Designing a minibinder against alpha-ribazole phosphatase

How does a small protein grip a surface where oily and charged side chains lie side by side? This site on bacterial alpha-ribazole phosphatase, built from helices and neighboring loops, mixes leucine, isoleucine and valine with acids, bases and amides. Covering a nonpolar group releases water favorably, but covering a polar one takes away partners that need replacing.

The target sequence is: MTTIYLLRHGEITQNTPRRFIGQQDLPLTARGQEQILHAARYLADKNIQKLWCSPLSRCVLSAKIMGQVLDLEAHLVPDLREISLGAWEGLTQEEGKERFPGQFEARGQALTHFRPQSGESFADVHKRAWQAWTEINQDKSSTMAIVAHSGVNRVILCQILGLPLENLFRFDLDYASITTLGEKEGNFVVQNLNYLPYKF

The starting binder, 73 residues long, is: DLEEAREVMKLFEDEYEVDLSNFKLVFYYENSKFTIYFYLSDDEFVIVQRYGGKWYVLLETDDGAYYMEVDAE

This is the structural model for those sequences.
């Protein structure tokens, strides 16, 4: 029986107004580091045998913090990196509307397949993230933790739940949240979704 | 850079009356926007970040976590 704890990285710095992030590296805030400490403390008695993470710095630092508490080193998995937003990365919504008129509306009408210039669709992310998920689950460890991103985690959860990718924003995944997945007879069951260890 | 990070750690030592001299750098990351230094001593760690003209320091100990922000010179 395999248990997977699927985490989103801790809070990162954000500009006001917010900018599209995608695969840009941004630092964890002090609050983001604290959120991950709380997550690591919650996981400390779960007998985690392996730790996996996205190669983006926000996930690497989150996993380094967790690894100190769990006495584990993280294994990097390139295909767990966040959706690339390509030419949108670094732009505010206002700047994006000026540079790419009509594209936000087009994405809203075709969320699964729309690609920003030089970027990825959620279908693209789903393909590589599910491959990574499948490869991680070939490991014979009974309990594992994965640190990744909102987009990556959402497409994985959509696959597990049979939810169309168009609906991937129908549930919350907050910073440093923990989603617990238990495998029973080849199927994963969501045992807890978006648990926030730092609110207690 | 490393020298500045050590200076910020000294300010942190003075602020919280702690001794960080035995913490060893075990990880760092740097790009054009920010820098991270991760220091370890036994089961305690210090994370020193530089971003947006400021330094941010987190110390995790058995007794709790301590935070400081310092304007970068």
């Amino acid at each position: 029986m395999t248990t997977i704890y699927l985490l989103r990285h801790g809070e990162i710095t954000q500009n006001t107004p917010r900018r599209f992030i995608g695969q840009q590296d941004l630092p964890l805030t002090a609050r983001g580091q604290e959120q991950i400490l709380h997550a690591a403390r919650y996981l400390a008695d779960k007998n985690i045998q392996k730790l996996w993470c996205s190669p983006l710095s926000r996930c690497v630092l989150s996993a380094k913090i967790m690894g100190q508490v769990l006495d584990l080193e993280a294994h990097l998995v390139p295909d767990l990196r966040e959706i690339s937003l390509g030419a949108w990365e670094g732009l505010t919504q206002e700047e994006g509307k000026e540079r790419f008129p009509g594209q936000f509306e087009a994405r809203g009408q075709a969320l699964t397949h729309f690609r920003p210039q030089s970027g990825e669709s959620f279908a693209d992310v789903h393909k590589r993230a599910w491959q990574a998920w499948t490869e991680i689950n070939q490991d014979k460890s009974s309990t594992m933790a994965i640190v990744a991103h909102s987009g990556v985690n959402r497409v994985i959860l959509c696959q597990i739940l049979g939810l169309p990718l168009e609906n991937l924003f129908r549930f919350d995944l907050d910073y440093a949240s923990i989603t617990t997945l238990g495998e029973k007879e080849g199927n994963f069951v969501v045992q807890n979704l978006n648990y926030l260890p730092y609110k207690f | 850079d490393l020298e500045e990070a050590r200076e910020v750690m000294k300010l942190f030592e003075d602020e919280y009356e702690v001794d960080l001299s035995n913490f060893k750098l075990v990880f760092y990351y740097e790009n054009s926007k920010f820098t991270i230094y991760f220091y370890l001593s036994d089961d305690e760690f210090v994370i020193v970040q530089r971003y947006g003209g400021k330094w941010y320091v987190l110390l995790e100990t058995d007794d709790g976590a301590y935070y400081m922000e310092v304007d970068a010179e």

The binder faces the site with a sheet of beta strands. Every structure and effect on binding here is computed, a presumably sensible guess rather than a measurement. Each variant is built on, and compared with, the best design so far, which we call the baseline.

1. What is the binding verdict on F34W? Unfavorable, with weaker binding predicted. Phe34, on the binder's second strand, rests against the target's Asp25, Leu26, Pro27 and Ser57. With tryptophan, the binder cannot be placed reliably, so its new contacts are unknown. The double ring may be too bulky for a space that suits a single ring. We keep phenylalanine.

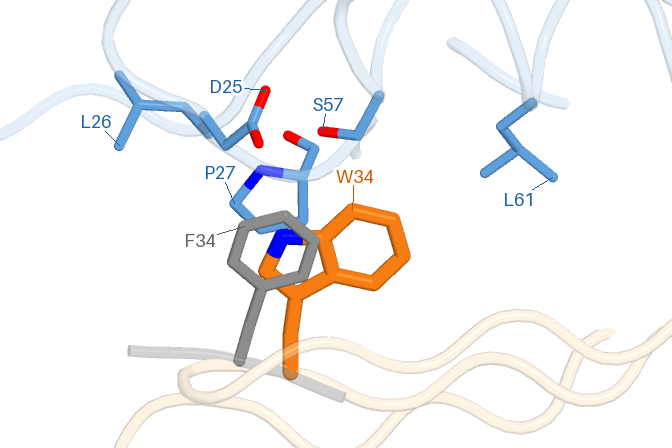
F34W is shown with the old side chain in gray, the new one in orange, and target residues Asp25, Leu26, Pro27, Ser57 and Leu61 in blue. Here and below, any dashes link polar atoms that lie close in one sampled model; only those that persist from model to model count as bonds in the text.

2. Does Y29N tighten or loosen the modelled complex? It loosens it. On the first strand, the binder's Tyr29 lies against target Asp25 and Ser57 and forms a hydrogen bond with the aspartate. Asparagine can also donate hydrogen bonds, but it probably lacks the reach and surface of tyrosine. The variant has no dependable arrangement in which to check this, and tyrosine stays.

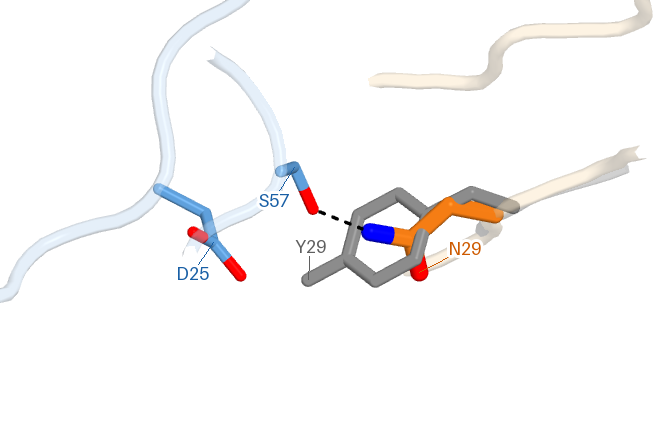
Y29N appears beside target Asp25 and Ser57.

3. How does the Y51I variant fare against the baseline? It is predicted to fare worse. Tyr51, on the binder's third strand, covers Thr13 and Pro27 in the target's loops. Aromatic faces often stack well against proline, and a branched isoleucine may be a poor substitute. Where this variant would sit is uncertain, and we set it aside.

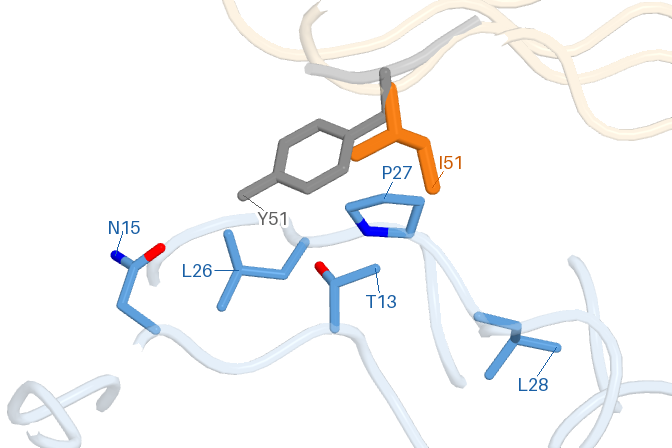
Y51I is drawn with nearby target residues, including Thr13 and Pro27.

4. Does Y51R weaken or strengthen binding? The prediction is that it weakens it. Arginine offers length and a flat, charged tip in place of the ring against target Thr13 and Pro27, but no trustworthy complex emerges. Since both a nonpolar and a charged replacement lose ground, the tyrosine ring itself seems to matter, and it remains.

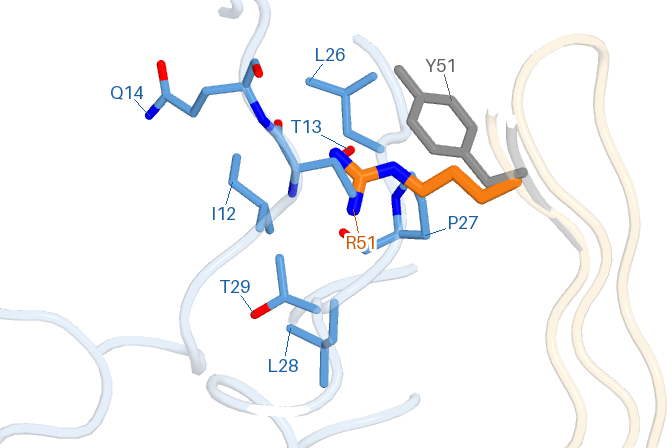
Y51R is shown among target residues that include Thr13, Gln14 and Pro27.

5. Does Y29F retain, exceed or fall short of the baseline's binding? It falls short in the prediction. Phenylalanine keeps the ring but lacks the hydroxyl that can bond to target Asp25, and the binder's placement becomes doubtful. Taken with the asparagine result, this suggests that the starting design benefits from ring and hydroxyl together. We leave both in place.

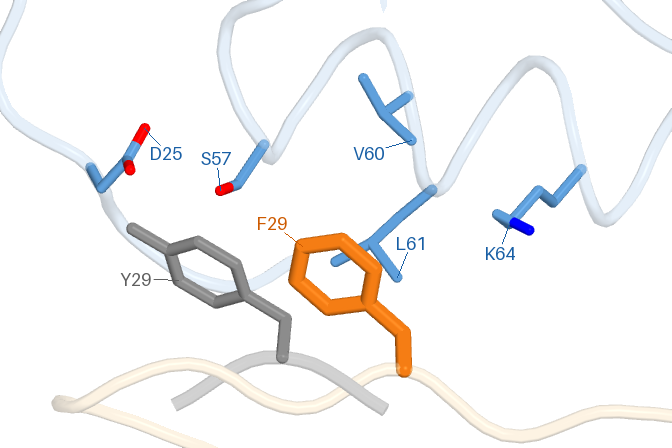
Y29F is seen with target Asp25, Ser57, Val60, Leu61 and Lys64.

6. Is F27P an upgrade or a downgrade? For predicted binding, a downgrade. The binder's Phe27, on the first strand, leans on target Val60 and Lys64. Proline removes that broad surface, and it also lacks the backbone NH that strands use to pair. Either could be responsible, and with no settled position for the variant we cannot separate them. The baseline stands.

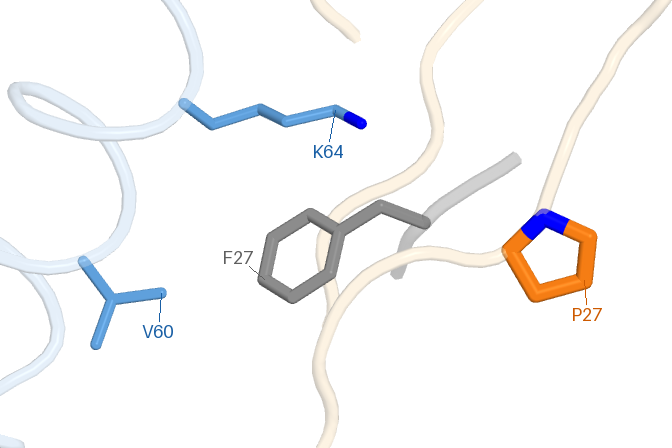
F27P is pictured next to target Val60 and Lys64.

7. What is the verdict on Q49V? Unfavorable, as binding is expected to weaken. From the third strand, the binder's Gln49 forms a hydrogen bond with the backbone of target Leu28. Valine generally suits strands, but its short hydrocarbon side chain cannot make that bond. This loss is a plausible cause, though the variant's own contacts are unresolved. Glutamine stays.

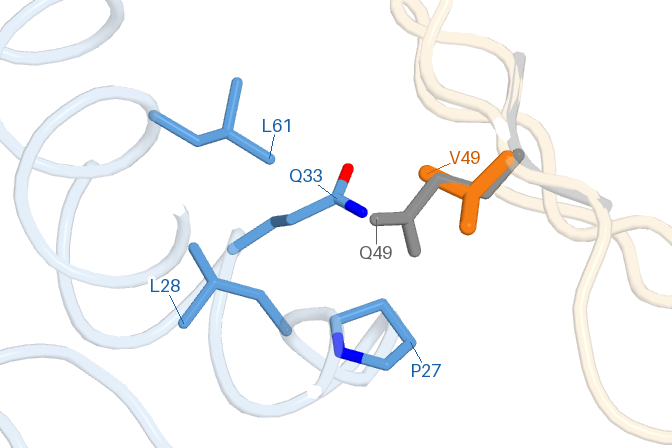
Q49V appears with target Pro27, Leu28, Gln33 and Leu61.

8. In the model, does F38L tighten or loosen the complex? It loosens it. Phe38, on the binder's second strand, spans Leu61, Lys64, Ile65 and Gln68 along a target helix. Leucine is also oily but smaller, and presumably bridges those helical turns less well. The computation gives no clear placement for the variant, and we keep the ring.

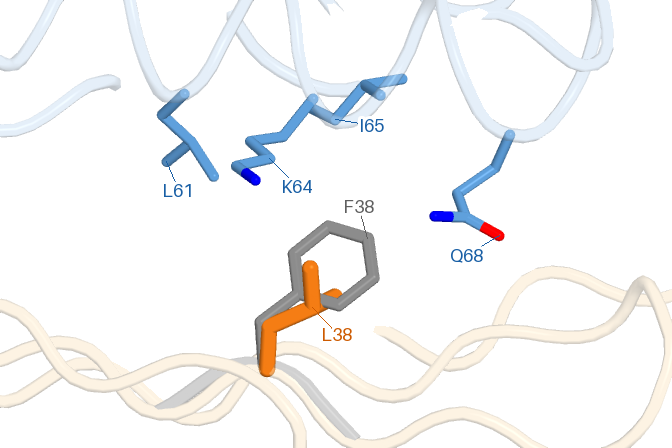
F38L is drawn alongside target Leu61, Lys64, Ile65 and Gln68.

9. How, does Q49R compare with the baseline? Worse, by prediction. Arginine could in principle donate a hydrogen bond to the backbone of target Leu28, yet no reliable binding arrangement is found. Alongside valine, this suggests that the position prefers a neutral polar group of about glutamine's length. The starting design is still our baseline.

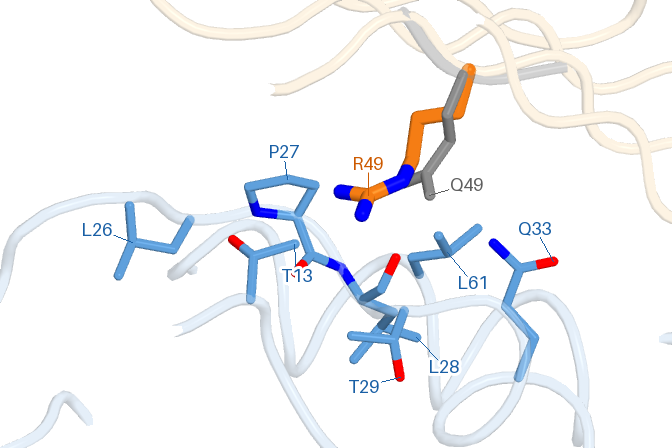
Q49R is shown with surrounding target residues, among them Pro27, Leu28 and Gln33.

10. Does L40R weaken or strengthen binding? It greatly strengthens predicted binding. Leu40, on the binder's second strand, only grazes target Gln68, whereas arginine reaches its backbone and forms a hydrogen bond. Binder Val26 and Phe27 also come against Gln68, and binder Tyr29 meets target Leu61. In exchange, Phe27 leaves target Val60, and the hydrogen bonds from binder Tyr29 and Lys33 to target Asp25 and Gln24, respectively, disappear. The new bond probably anchors the sheet in a somewhat different seat. This variant becomes the baseline.

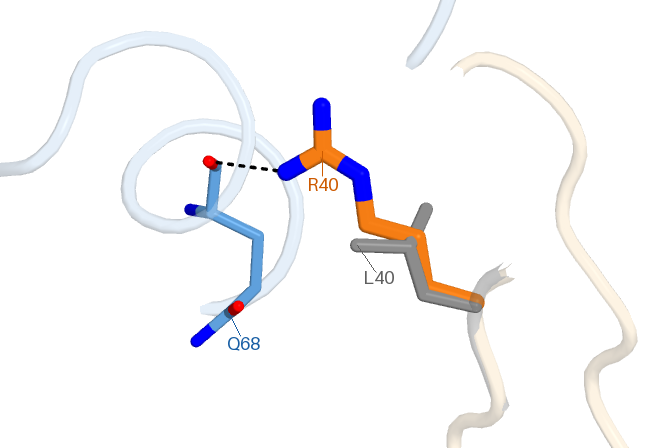
L40R is seen beside target Gln68.

11. Does E60F retain, exceed or fall short of this baseline's binding? It far exceeds it in the model. Glu60, on the binder's fourth strand, touches target Leu37 and forms a salt bridge with Arg41, but it also sits near the target's negative Glu34. Phenylalanine spreads across all three and target His38. Meanwhile, binder Asp62 takes up a salt bridge with Arg41, and binder Ile47 settles against target Ile65. Broader packing and relief of repulsion likely both contribute. We carry E60F forward with L40R.

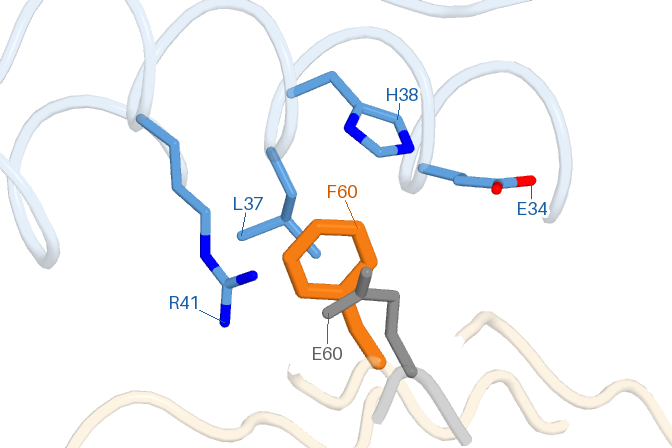
E60F is pictured with target Glu34, Leu37, His38 and Arg41.

12. Is N31T an upgrade or a downgrade? Neither, as the prediction is a sideways move. Asn31, on the binder's first strand, merely brushes target Asp25 and Ser57, and threonine does the same. Binder Tyr29 picks up a contact with target Val60, without evident benefit. The position seems too peripheral for this exchange to matter, so asparagine remains.

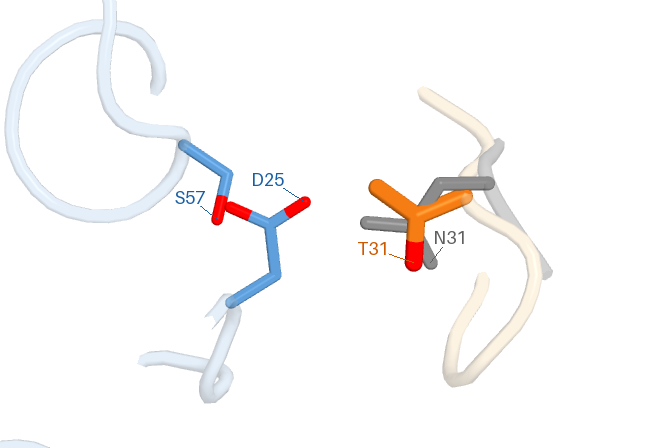
N31T appears near target Asp25 and Ser57.

13. What is the binding verdict on F45Y? Indifferent, with no real change predicted. In the current baseline, Phe45 on the binder's third strand lies against target Leu37 and Val69. Tyrosine preserves both contacts, so the shared ring apparently does the work while the hydroxyl is simply tolerated. We stay with phenylalanine.

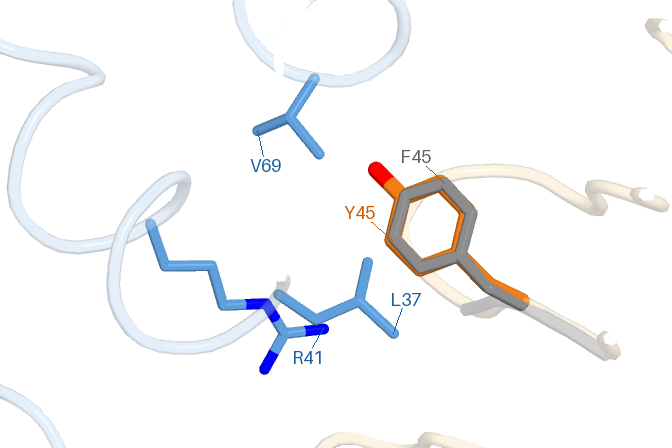
F45Y is drawn with target Leu37, Arg41 and Val69.

14. Does F45L tighten or loosen the computed complex? It loosens it greatly. Leucine loses target Leu37 and Val69 and only skims Gln68. Binder Val26 and Phe27 also let go of Gln68, and binder Lys33 loses a hydrogen bond to the backbone of target Asp25. New contacts from binder Phe38 to target Leu61 and Lys64, and a new hydrogen bond from binder Arg40 to Gln68, do not compensate. Leucine seems too small to span the gap, and it is not kept.

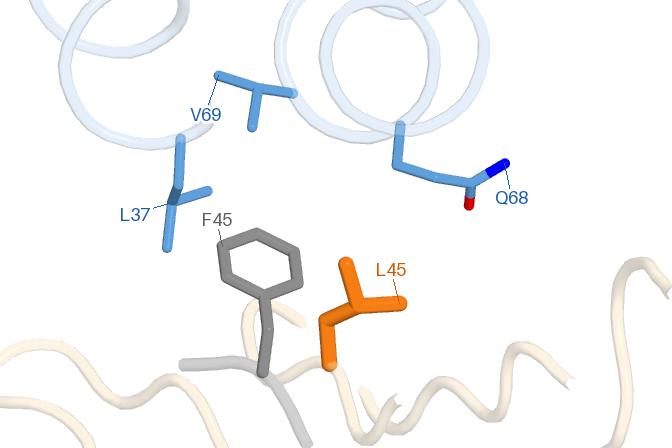
F45L is shown alongside target Leu37, Gln68 and Val69.

15. How does F45Q fare against the baseline? It is predicted to fare worse. Glutamine still reaches target Leu37 but misses Val69. Of the side chains tried here, only the aromatic ones touch both, which suggests that shape and reach count for more than oiliness alone. The baseline is unchanged.

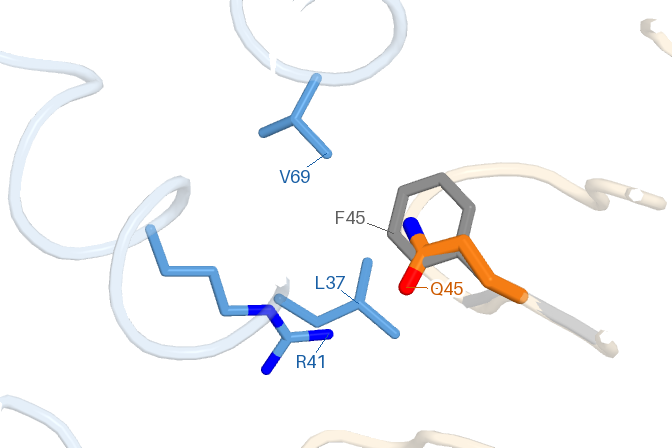
F45Q is seen with target Leu37, Arg41 and Val69.

16. Does L58V weaken or strengthen binding? It sharply weakens predicted binding. Leu58, on the binder's fourth strand, lies across target Gln33 and Glu34. The shorter valine keeps only Gln33, and binder Ile47 parts from target Ile65. Lost reach may disturb the neighboring packing, although these modest changes do not fully explain so large a drop. Leucine stays.

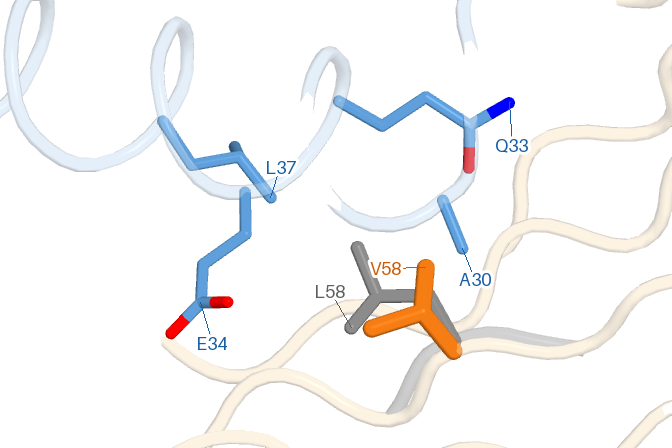
L58V appears beside target Ala30, Gln33, Glu34 and Leu37.

17. Does F60R retain, exceed or fall short of the baseline's binding? It falls far short in the prediction. Arginine touches target Glu34 and Leu37 and forms a salt bridge with the glutamate, but it gives up packing on His38 and Arg41 and brings a positive charge close to the latter. Binder Ile47 also loses target Ile65, and binder Tyr67 loses its hydrogen bond to Glu34. With an acid and a base both nearby, either charge here meets its like, which may explain the advantage of a neutral ring. We keep phenylalanine.

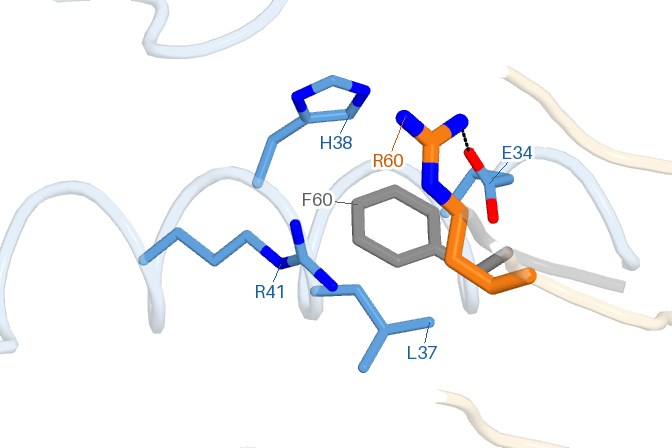
F60R is drawn with target Glu34, Leu37, His38 and Arg41.

The best design overall carries L40R and E60F, and it is predicted to bind far better than the starting binder.

Its sequence is: DLEEAREVMKLFEDEYEVDLSNFKLVFYYENSKFTIYFYRSDDEFVIVQRYGGKWYVLLFTDDGAYYMEVDAE

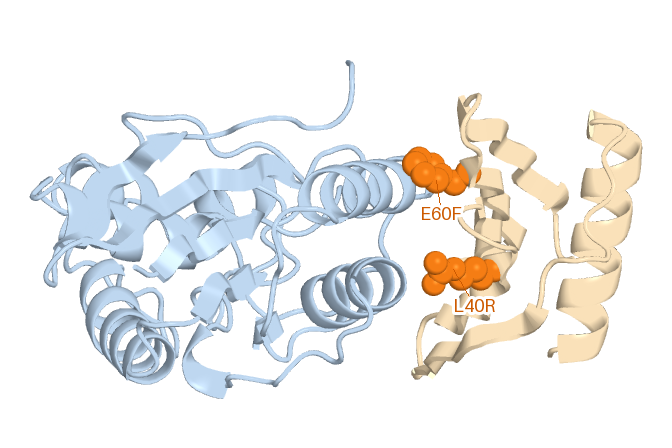
The whole final complex shows the target in pale blue and the binder in pale orange, with the side chains introduced by L40R and E60F as orange spheres.

So what does this target want from a binder? Along its helices, the predictions favor broad, uncharged side chains: phenylalanine at binder position 60 between target Glu34 and Arg41, phenylalanine or tyrosine at 45 to bridge target Leu37 and Val69, and the reach of leucine at 58. They also favor keeping the binder's Phe27, Tyr29, Phe34, Phe38 and Tyr51, though these are varied only in the starting design and the reasons are less certain.

Around that packing, the predictions favor polar side chains that reach the target's backbone, with arginine at binder position 40 for target Gln68 and glutamine at 49 for target Leu28. The charge of target Arg41 can be met from a loop, by binder Asp62. The predictions disfavor smaller side chains at the packing positions tested, a bulkier ring at 34, proline at 27, and either charge at 60, where even a salt bridge comes with a repulsive neighbor.